Client: My target is a TfoX N-terminal domain-containing protein from Pseudomonadota. Where does my nanobody sit on it?

Target: MVKPVDPFALHACELLSGVGPCVARRMFGGWGISTDGMNIAIIAWDTLFLKTNTDTEARWLAAGGRPFVYEAKGKAMKLNYFTPPDEALESPALMLPWARLALEAAVAARKPKRRTRR

Starting nanobody: QVQLQESGGGLVQPGGSLRLSCAASGFIINDYRMYWVRQAPEKGLEWVSTIKKGTDRTYYKDSVKGRFTVSRDNAKNTLYLQMNSLKPEDAAQYYCARRSGGGGSVSGDFYRGQGTQVTVSS

A model of the two together, with the target as the first chain:
């Protein structure tokens, strides 16, 4: 585990703490933030992105969220992570609805596919 | 060359006040999100406060909200932390910090000074 932890990663862990204790770990291109062993957010450069899936994505888009997209070897790579509204960065209380959506997506990713609904 | 130097720490009684300063050189402080972090003995590094680049928008750890105020003086290229109503749990080495701006697997470096000690005792 990397020490010391990046101050933005520390800030993000505090913001997301309403869903449980959060840990920041270094990953490719930035930081991953997890709770109870499930990834719920990433930091790339100066930007926090929260975990999404196809079931929650519309809520993120409706709030003006932007997906994480980067280019690798001439291809656009999209991760299922979206920016929260700027107001969510102001406090854990304002972040909490978005942290809950990220947790919902993380829990869904943990489940076996035999339970999927179409 | 990026440098940060904290000052203003000291010994204070519970309920007292201190103002920390962080002199920055090698970059324009208003161009970066700036952080205050602290480390108490036997504890890891703890986020305290953030001030967003180019604005007065500020963020605080819940336990210091209403007691601490982060600000900057762009003319002096200096970041401040006003600490009021100090409690024993606020005792720590305080650092101002700026992210290095790097990504990737070896990123995660940040700039900070040597810190300034805040001690709260009766």
């Amino acid at each position: 585990m990397v020490k010391p932890v990046d101050p933005f990663a520390l800030h993000a862990c505090e913001l997301l703490s309403g869903v449980g204790p959060c840990v920041a770990r270094r990953m490719f291109g930035g930081w991953g933030i997890s709770t109870d062993g499930m990834n719920i957010a990433i930091i790339a450069w100066d930007t926090l992105f929260l975990k999404t899936n196809t079931d929650t994505e519309a809520r993120w888009l409706a709030a003006g969220g932007r997906p994480f997209v980067y280019e690798a070897k001439g291809k656009a790579m999209k991760l299922n992570y979206f920016t929260p509204p700027d107001e969510a960065l102001e406090s854990p209380a304002l972040m909490l609805p978005w942290a809950r959506l990220a947790l919902e997506a993380a829990v869904a990713a943990r489940k076996p596919k035999r339970r999927t609904r179409r | 060359q990026v440098q940060l130097q904290e000052s203003g720490g000291g010994l204070v009684q519970p309920g007292g006040s201190l103002r920390l300063s962080c002199a920055a050189s090698g970059f324009i402080i208003n161009d970066y999100r700036m952080y205050w972090v602290r480390q108490a003995p036997e504890k890891g590094l703890e986020w305290v406060s953030t001030i967003k680049k180019g604005t007065d928008r500020t963020y605080y750890k819940d336990s210091v909200k209403g007691r601490f105020t982060v600000s900057r003086d762009n003319a002096k290229n200096t970041l401040y932390l006003q600490m009021n109503s100090l409690k024993p749990e606020d005792a720590a080495q305080y650092y101002c910090a700026r992210r290095s701006g790097g990504g990737g697997s070896v990123s995660g470096d940040f700039y900070r000074g040597q810190g300034t000690q805040v001690t709260v005792s009766s």

Consultant: Every structure and binding verdict here comes from computation, not experiment. Numbering runs sequentially along each chain, without an antibody scheme.

The site spans helices and neighbouring loops. Binder R33, Y35 and F110 cover target P4, P7 and F8, while binder L45, W47, T50 and Y59 lie along target L10, H11, E14, L89 and E90. Binder R99 pairs with the target's acidic D6 and D46.

Client: What does T50Y+R99N+G101A do?

Consultant: Predicted binding is essentially unchanged, so the start remains the parent sequence. In CDR2, Y50 still touches target H11 but loses threonine's hydrogen bond. In CDR3, N99 replaces the salt bridges to target D6 and D46 with hydrogen bonds, and A101 makes no lasting contact. A new salt bridge from binder R33 to D46 may compensate.

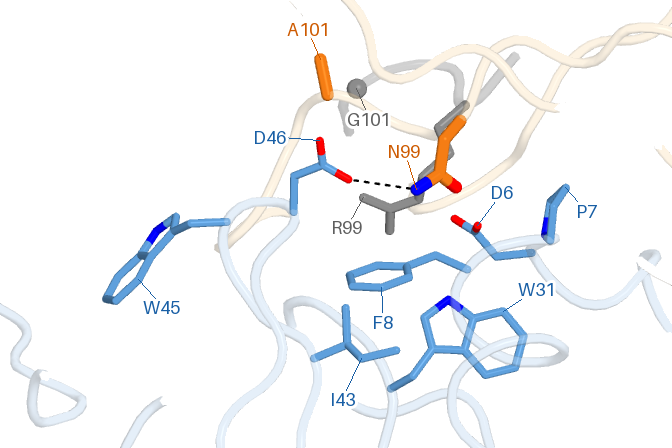
R99N+G101A near target D6 and D46, with old side chains gray, new ones orange and target residues blue. Here and below, any dashes link polar atoms that lie close in one sampled model; the text follows the consensus of the predictions, so the two can differ.

Client: And Y59M+R99S?

Consultant: This improves predicted binding and becomes the parent sequence. M59 in CDR2 covers target H11, L89 and E90 as tyrosine does. S99 keeps only a hydrogen bond to target D46, which gains a salt bridge from binder R33. Serine may fit more comfortably than arginine, but neither swap is isolated.

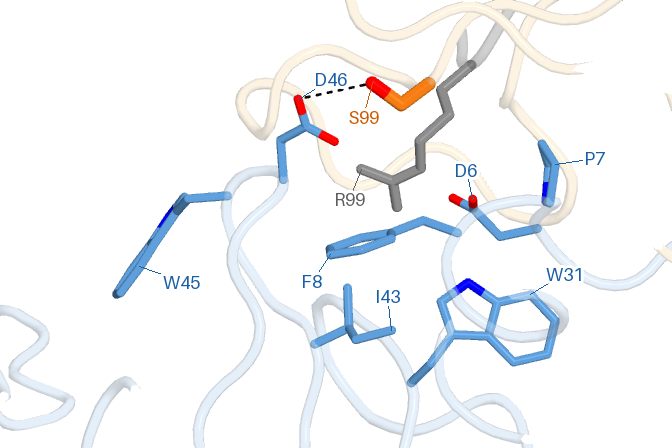
R99S beside target D6, F8 and D46.

Client: What about K52W+S99R+F110N?

Consultant: Predicted binding is reduced. W52 in CDR2 reaches target H11 and L89, and R99 regains its salt bridges, but binder R33 loses its own to D46. In CDR3, N110 touches only P7 of the target's P4 to P7 stretch. The two arginines may compete for D46.

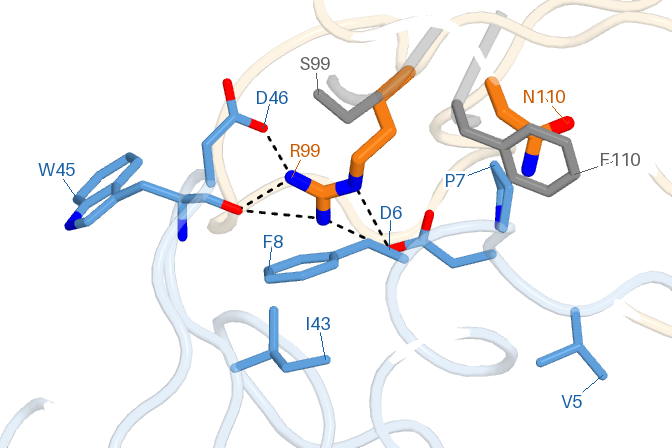
S99R+F110N near target D6, P7 and D46.

Client: How does M59Y+S99N+G102P fare?

Consultant: It greatly reduces predicted binding, leaving no reliable pose to interpret. Y59 and N99 are tolerated in earlier variants, so I suspect proline constrains CDR3, where G102 skims target W45 and D46.

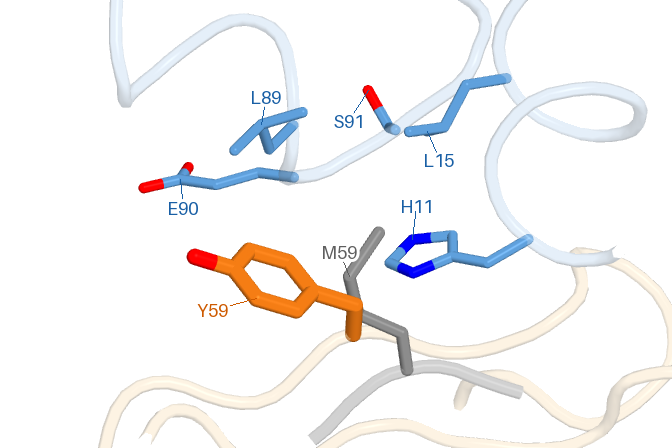
M59Y beside target H11, L89 and E90.

Client: And Y35L+G101L+F110R?

Consultant: Predicted binding is sharply reduced, and the binder's placement is uncertain. The swaps remove both aromatic rings from target P7, including Y35 in CDR1, and add bulk near target D46. Any of these could contribute.

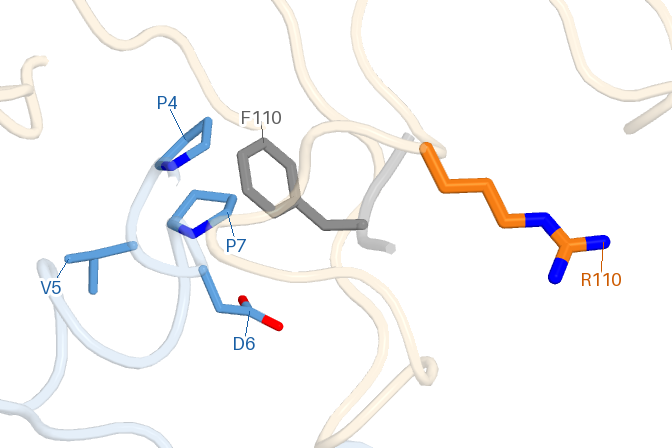
F110R near target P4 to P7, overlaid on the parent pose.

Client: What happens with R33K+R57S?

Consultant: Here predicted binding is reduced, with no dependable pose. In the parent sequence, R33 in CDR1 rests on target F8 and holds D46 by both backbone and charge, while R57 in CDR2 pairs with target E90. Lysine may not reproduce arginine's flat, branched tip, and serine has no charge.

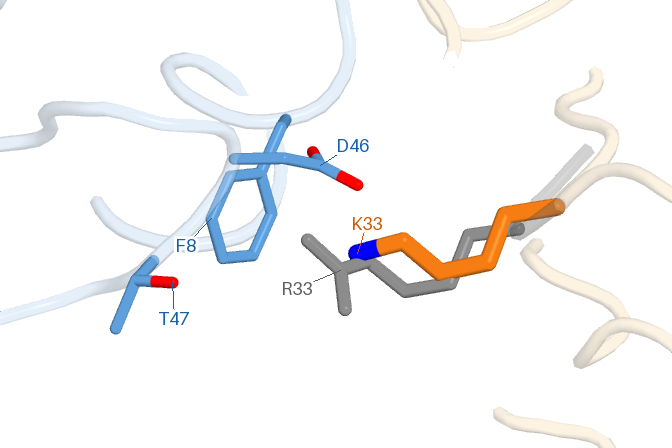
R33K beside target F8 and D46.

Client: What of K52E+M59Y+S100A?

Consultant: Predicted binding is improved, and all three swaps carry forward. The contacts don't explain why: E52 and CDR3's A100 have no stable target partner, and Y59 meets the same residues as methionine.

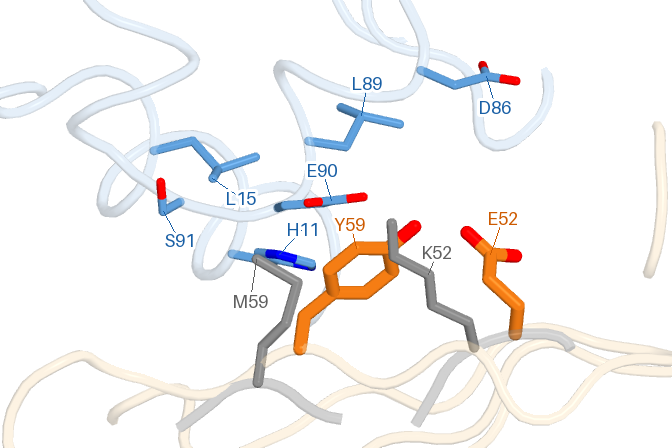
K52E+M59Y near target H11, D86, L89 and E90.

Client: And R33H+F110D?

Consultant: This step strongly reduces predicted binding and gives no trustworthy pose. Histidine probably cannot match arginine's reach to target D46, and aspartate would put negative charge beside target D6.

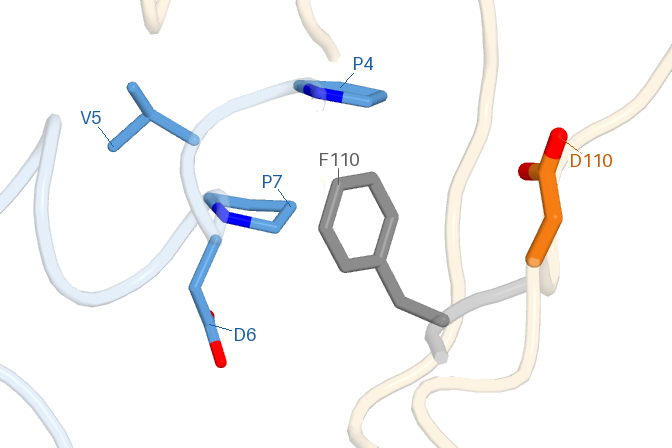
F110D near target P4 to P7, overlaid on the parent pose.

Client: How about R33Y+R57N+G104F?

Consultant: Predicted binding is greatly reduced, without a settled pose. The arginines facing target D46 and E90 both go, and CDR3 gains bulk near target W45. Every R33 replacement so far accompanies a loss, though always alongside other swaps.

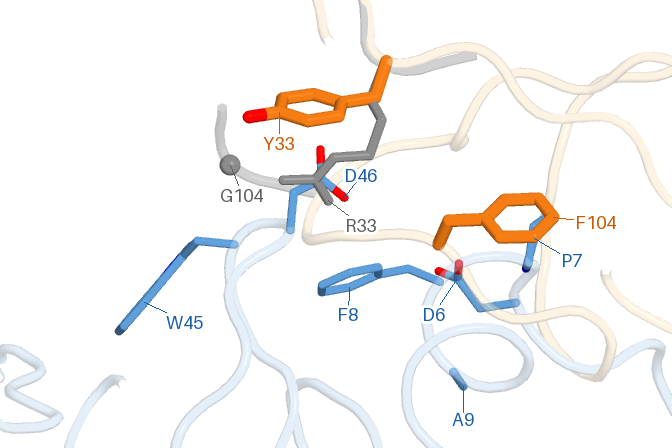
R33Y+G104F near target F8, W45 and D46, overlaid on the parent pose.

Client: What does G108Y do alone?

Consultant: It leaves predicted binding about unchanged and isn't kept. This CDR3 tyrosine lies against target R26 and M27 and hydrogen-bonds to M27's backbone, while binder S99 switches from target D46 to D6. Extra contact need not bring a gain.

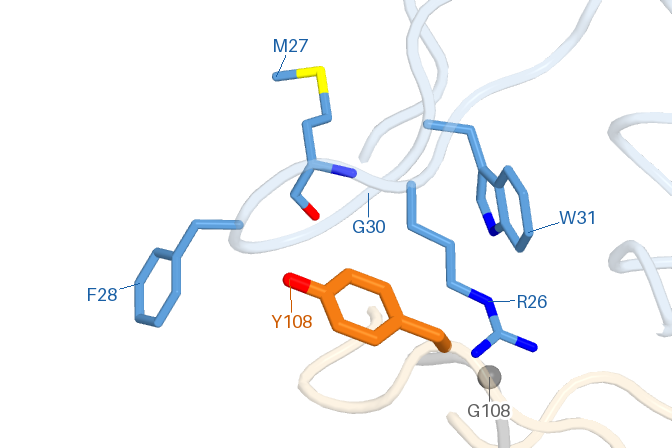
G108Y beside target R26 and M27.

Client: And F110N alone?

Consultant: Predicted binding is much the same, so F110 stays. Asparagine gives up target P4 and V5 but hydrogen-bonds to D6, perhaps an even trade. This suggests that the loss with K52W+S99R+F110N owes more to the other swaps, although the parent sequence differs.

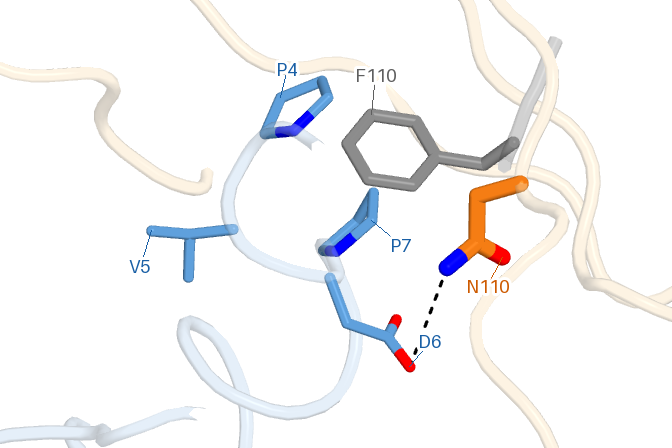
F110N beside target P4 to P7.

Client: What about F110W?

Consultant: Predicted binding is improved, giving a new parent sequence. Tryptophan still covers target P4 to P7 and adds a hydrogen bond to P4's backbone, which phenylalanine's ring cannot donate. Binder V106 and S107 also gain backbone hydrogen bonds with target W45 and G29, although R57 loses its salt bridge to target E90. The credit belongs to this swap, perhaps partly through repositioning CDR3.

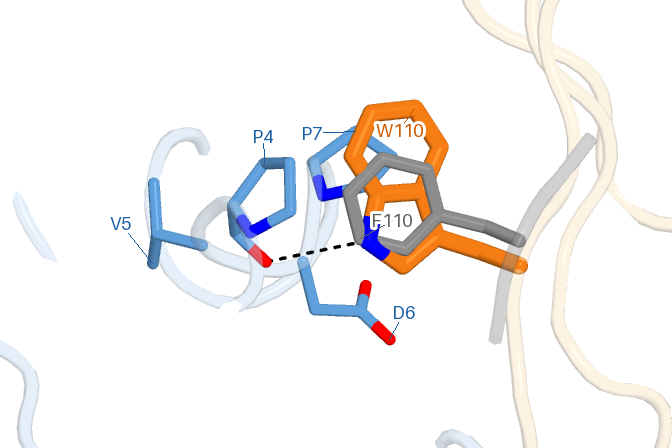
F110W beside target P4 to P7.

Client: And V106I?

Consultant: Predicted binding is effectively unchanged, and the parent sequence stands. The larger CDR3 side chain keeps target A44 and W45, but neither it nor binder S107 retains contact with G29.

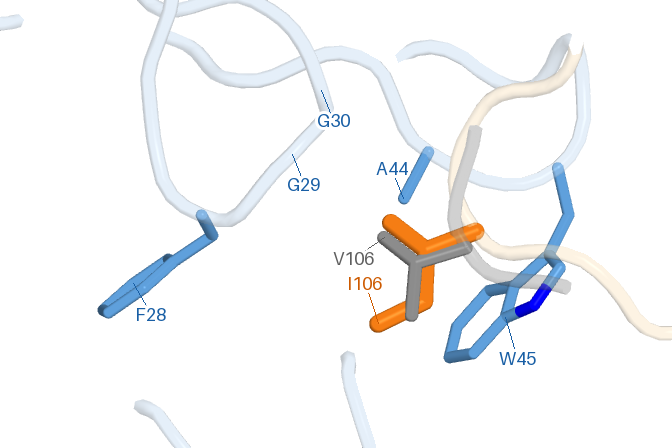
V106I near target G29, A44 and W45.

Client: How does Y35A+A100S+V106I fare?

Consultant: It improves predicted binding and becomes the parent sequence. A35 keeps target P7 but leaves F8, S100 hydrogen-bonds to target D6 through backbone and side chain, and I106 rests on target W45 without the backbone bond. Binder R33 and K53 gain salt bridges to D46. Since V106I alone is neutral, the extra room at 35 or the hydroxyl at 100 may let the loops resettle.

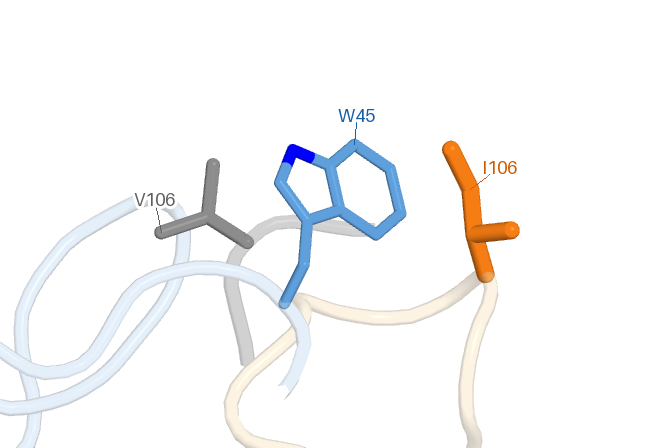
V106I beside target W45, with the old binder overlaid on the new pose.

Client: What about S99N+G102P+W110Y?

Consultant: Predicted binding is reduced. N99 still bonds to target D6, but Y110 loses P4 and V5, binder S100 releases D6, and binder K53 releases D46. P102 only grazes the target and may distort the loop.

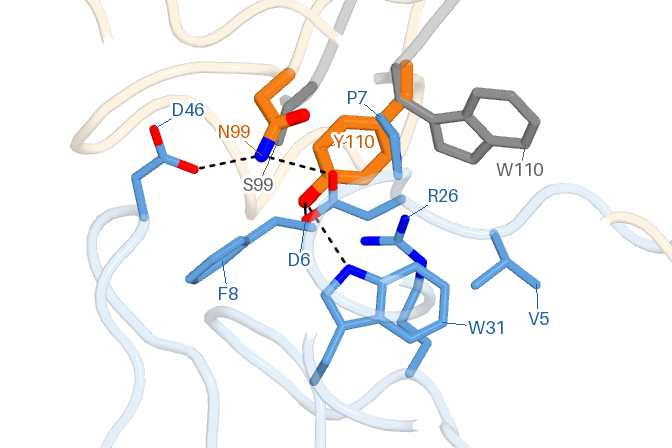
S99N+W110Y near target V5, D6 and P7.

Client: And G101T+G104S+W110Y?

Consultant: With these, predicted binding is roughly unchanged, so none is kept. T101 loses glycine's backbone bond to target D46, S104 finds no steady partner, and Y110 shifts onto target V5, D6 and W31. Binder S99 gains a bond to target F8's backbone, perhaps compensating. Tyrosine's tolerance here points toward proline as the previous step's problem.

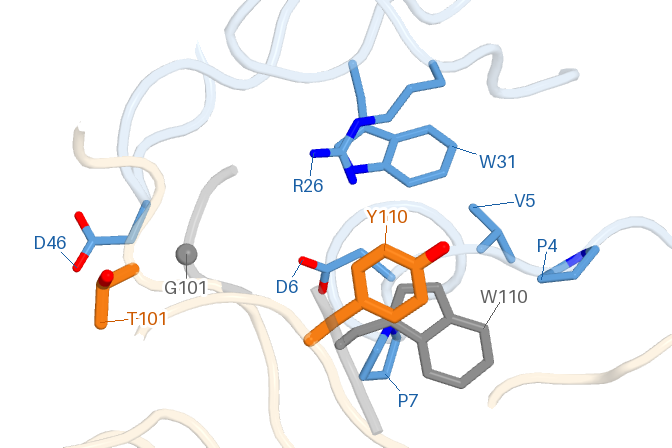
G101T+W110Y near target D6, W31 and D46.

Client: Which design comes out best?

Consultant: The one carrying Y35A+K52E+R99S+V106I+F110W relative to the start. Its predicted binding is greatly improved, and its modelled interface is confident.

Final nanobody: QVQLQESGGGLVQPGGSLRLSCAASGFIINDYRMAWVRQAPEKGLEWVSTIEKGTDRTYYKDSVKGRFTVSRDNAKNTLYLQMNSLKPEDAAQYYCARSSGGGGSISGDWYRGQGTQVTVSS

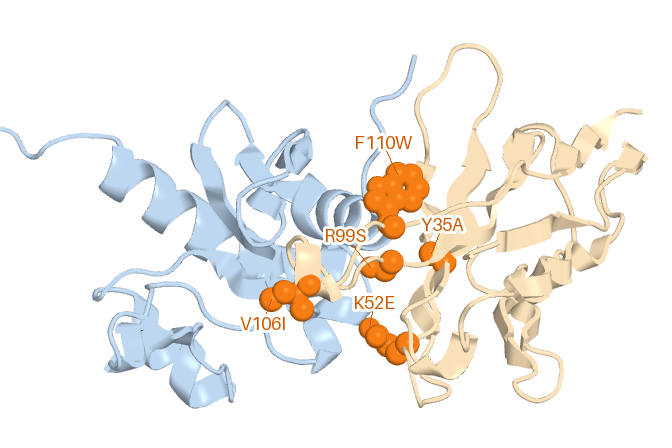
The final complex, with target pale blue, binder pale orange and side chains that differ from the start as orange spheres.

Client: So what does this target want from a binder?

Consultant: The predictions favor arginine at binder position 33, spanning target F8 and D46, and small hydrogen-bonding residues at 99 and 100 facing target D6. They prefer tryptophan at 110 over target P4 to P7, the only gain traced to a single swap. Alanine suffices at 35, and valine or isoleucine at 106 suits target W45.

Binder L45, W47, T50 and Y59 cover the helical surface, while K53, R57 and K61 pair with target D46, E90 and E14, though several of these binder positions are never varied. The predictions argue against replacing R33, proline at 102 and charged residues at 110, with the caution that each warning rests on combined swaps.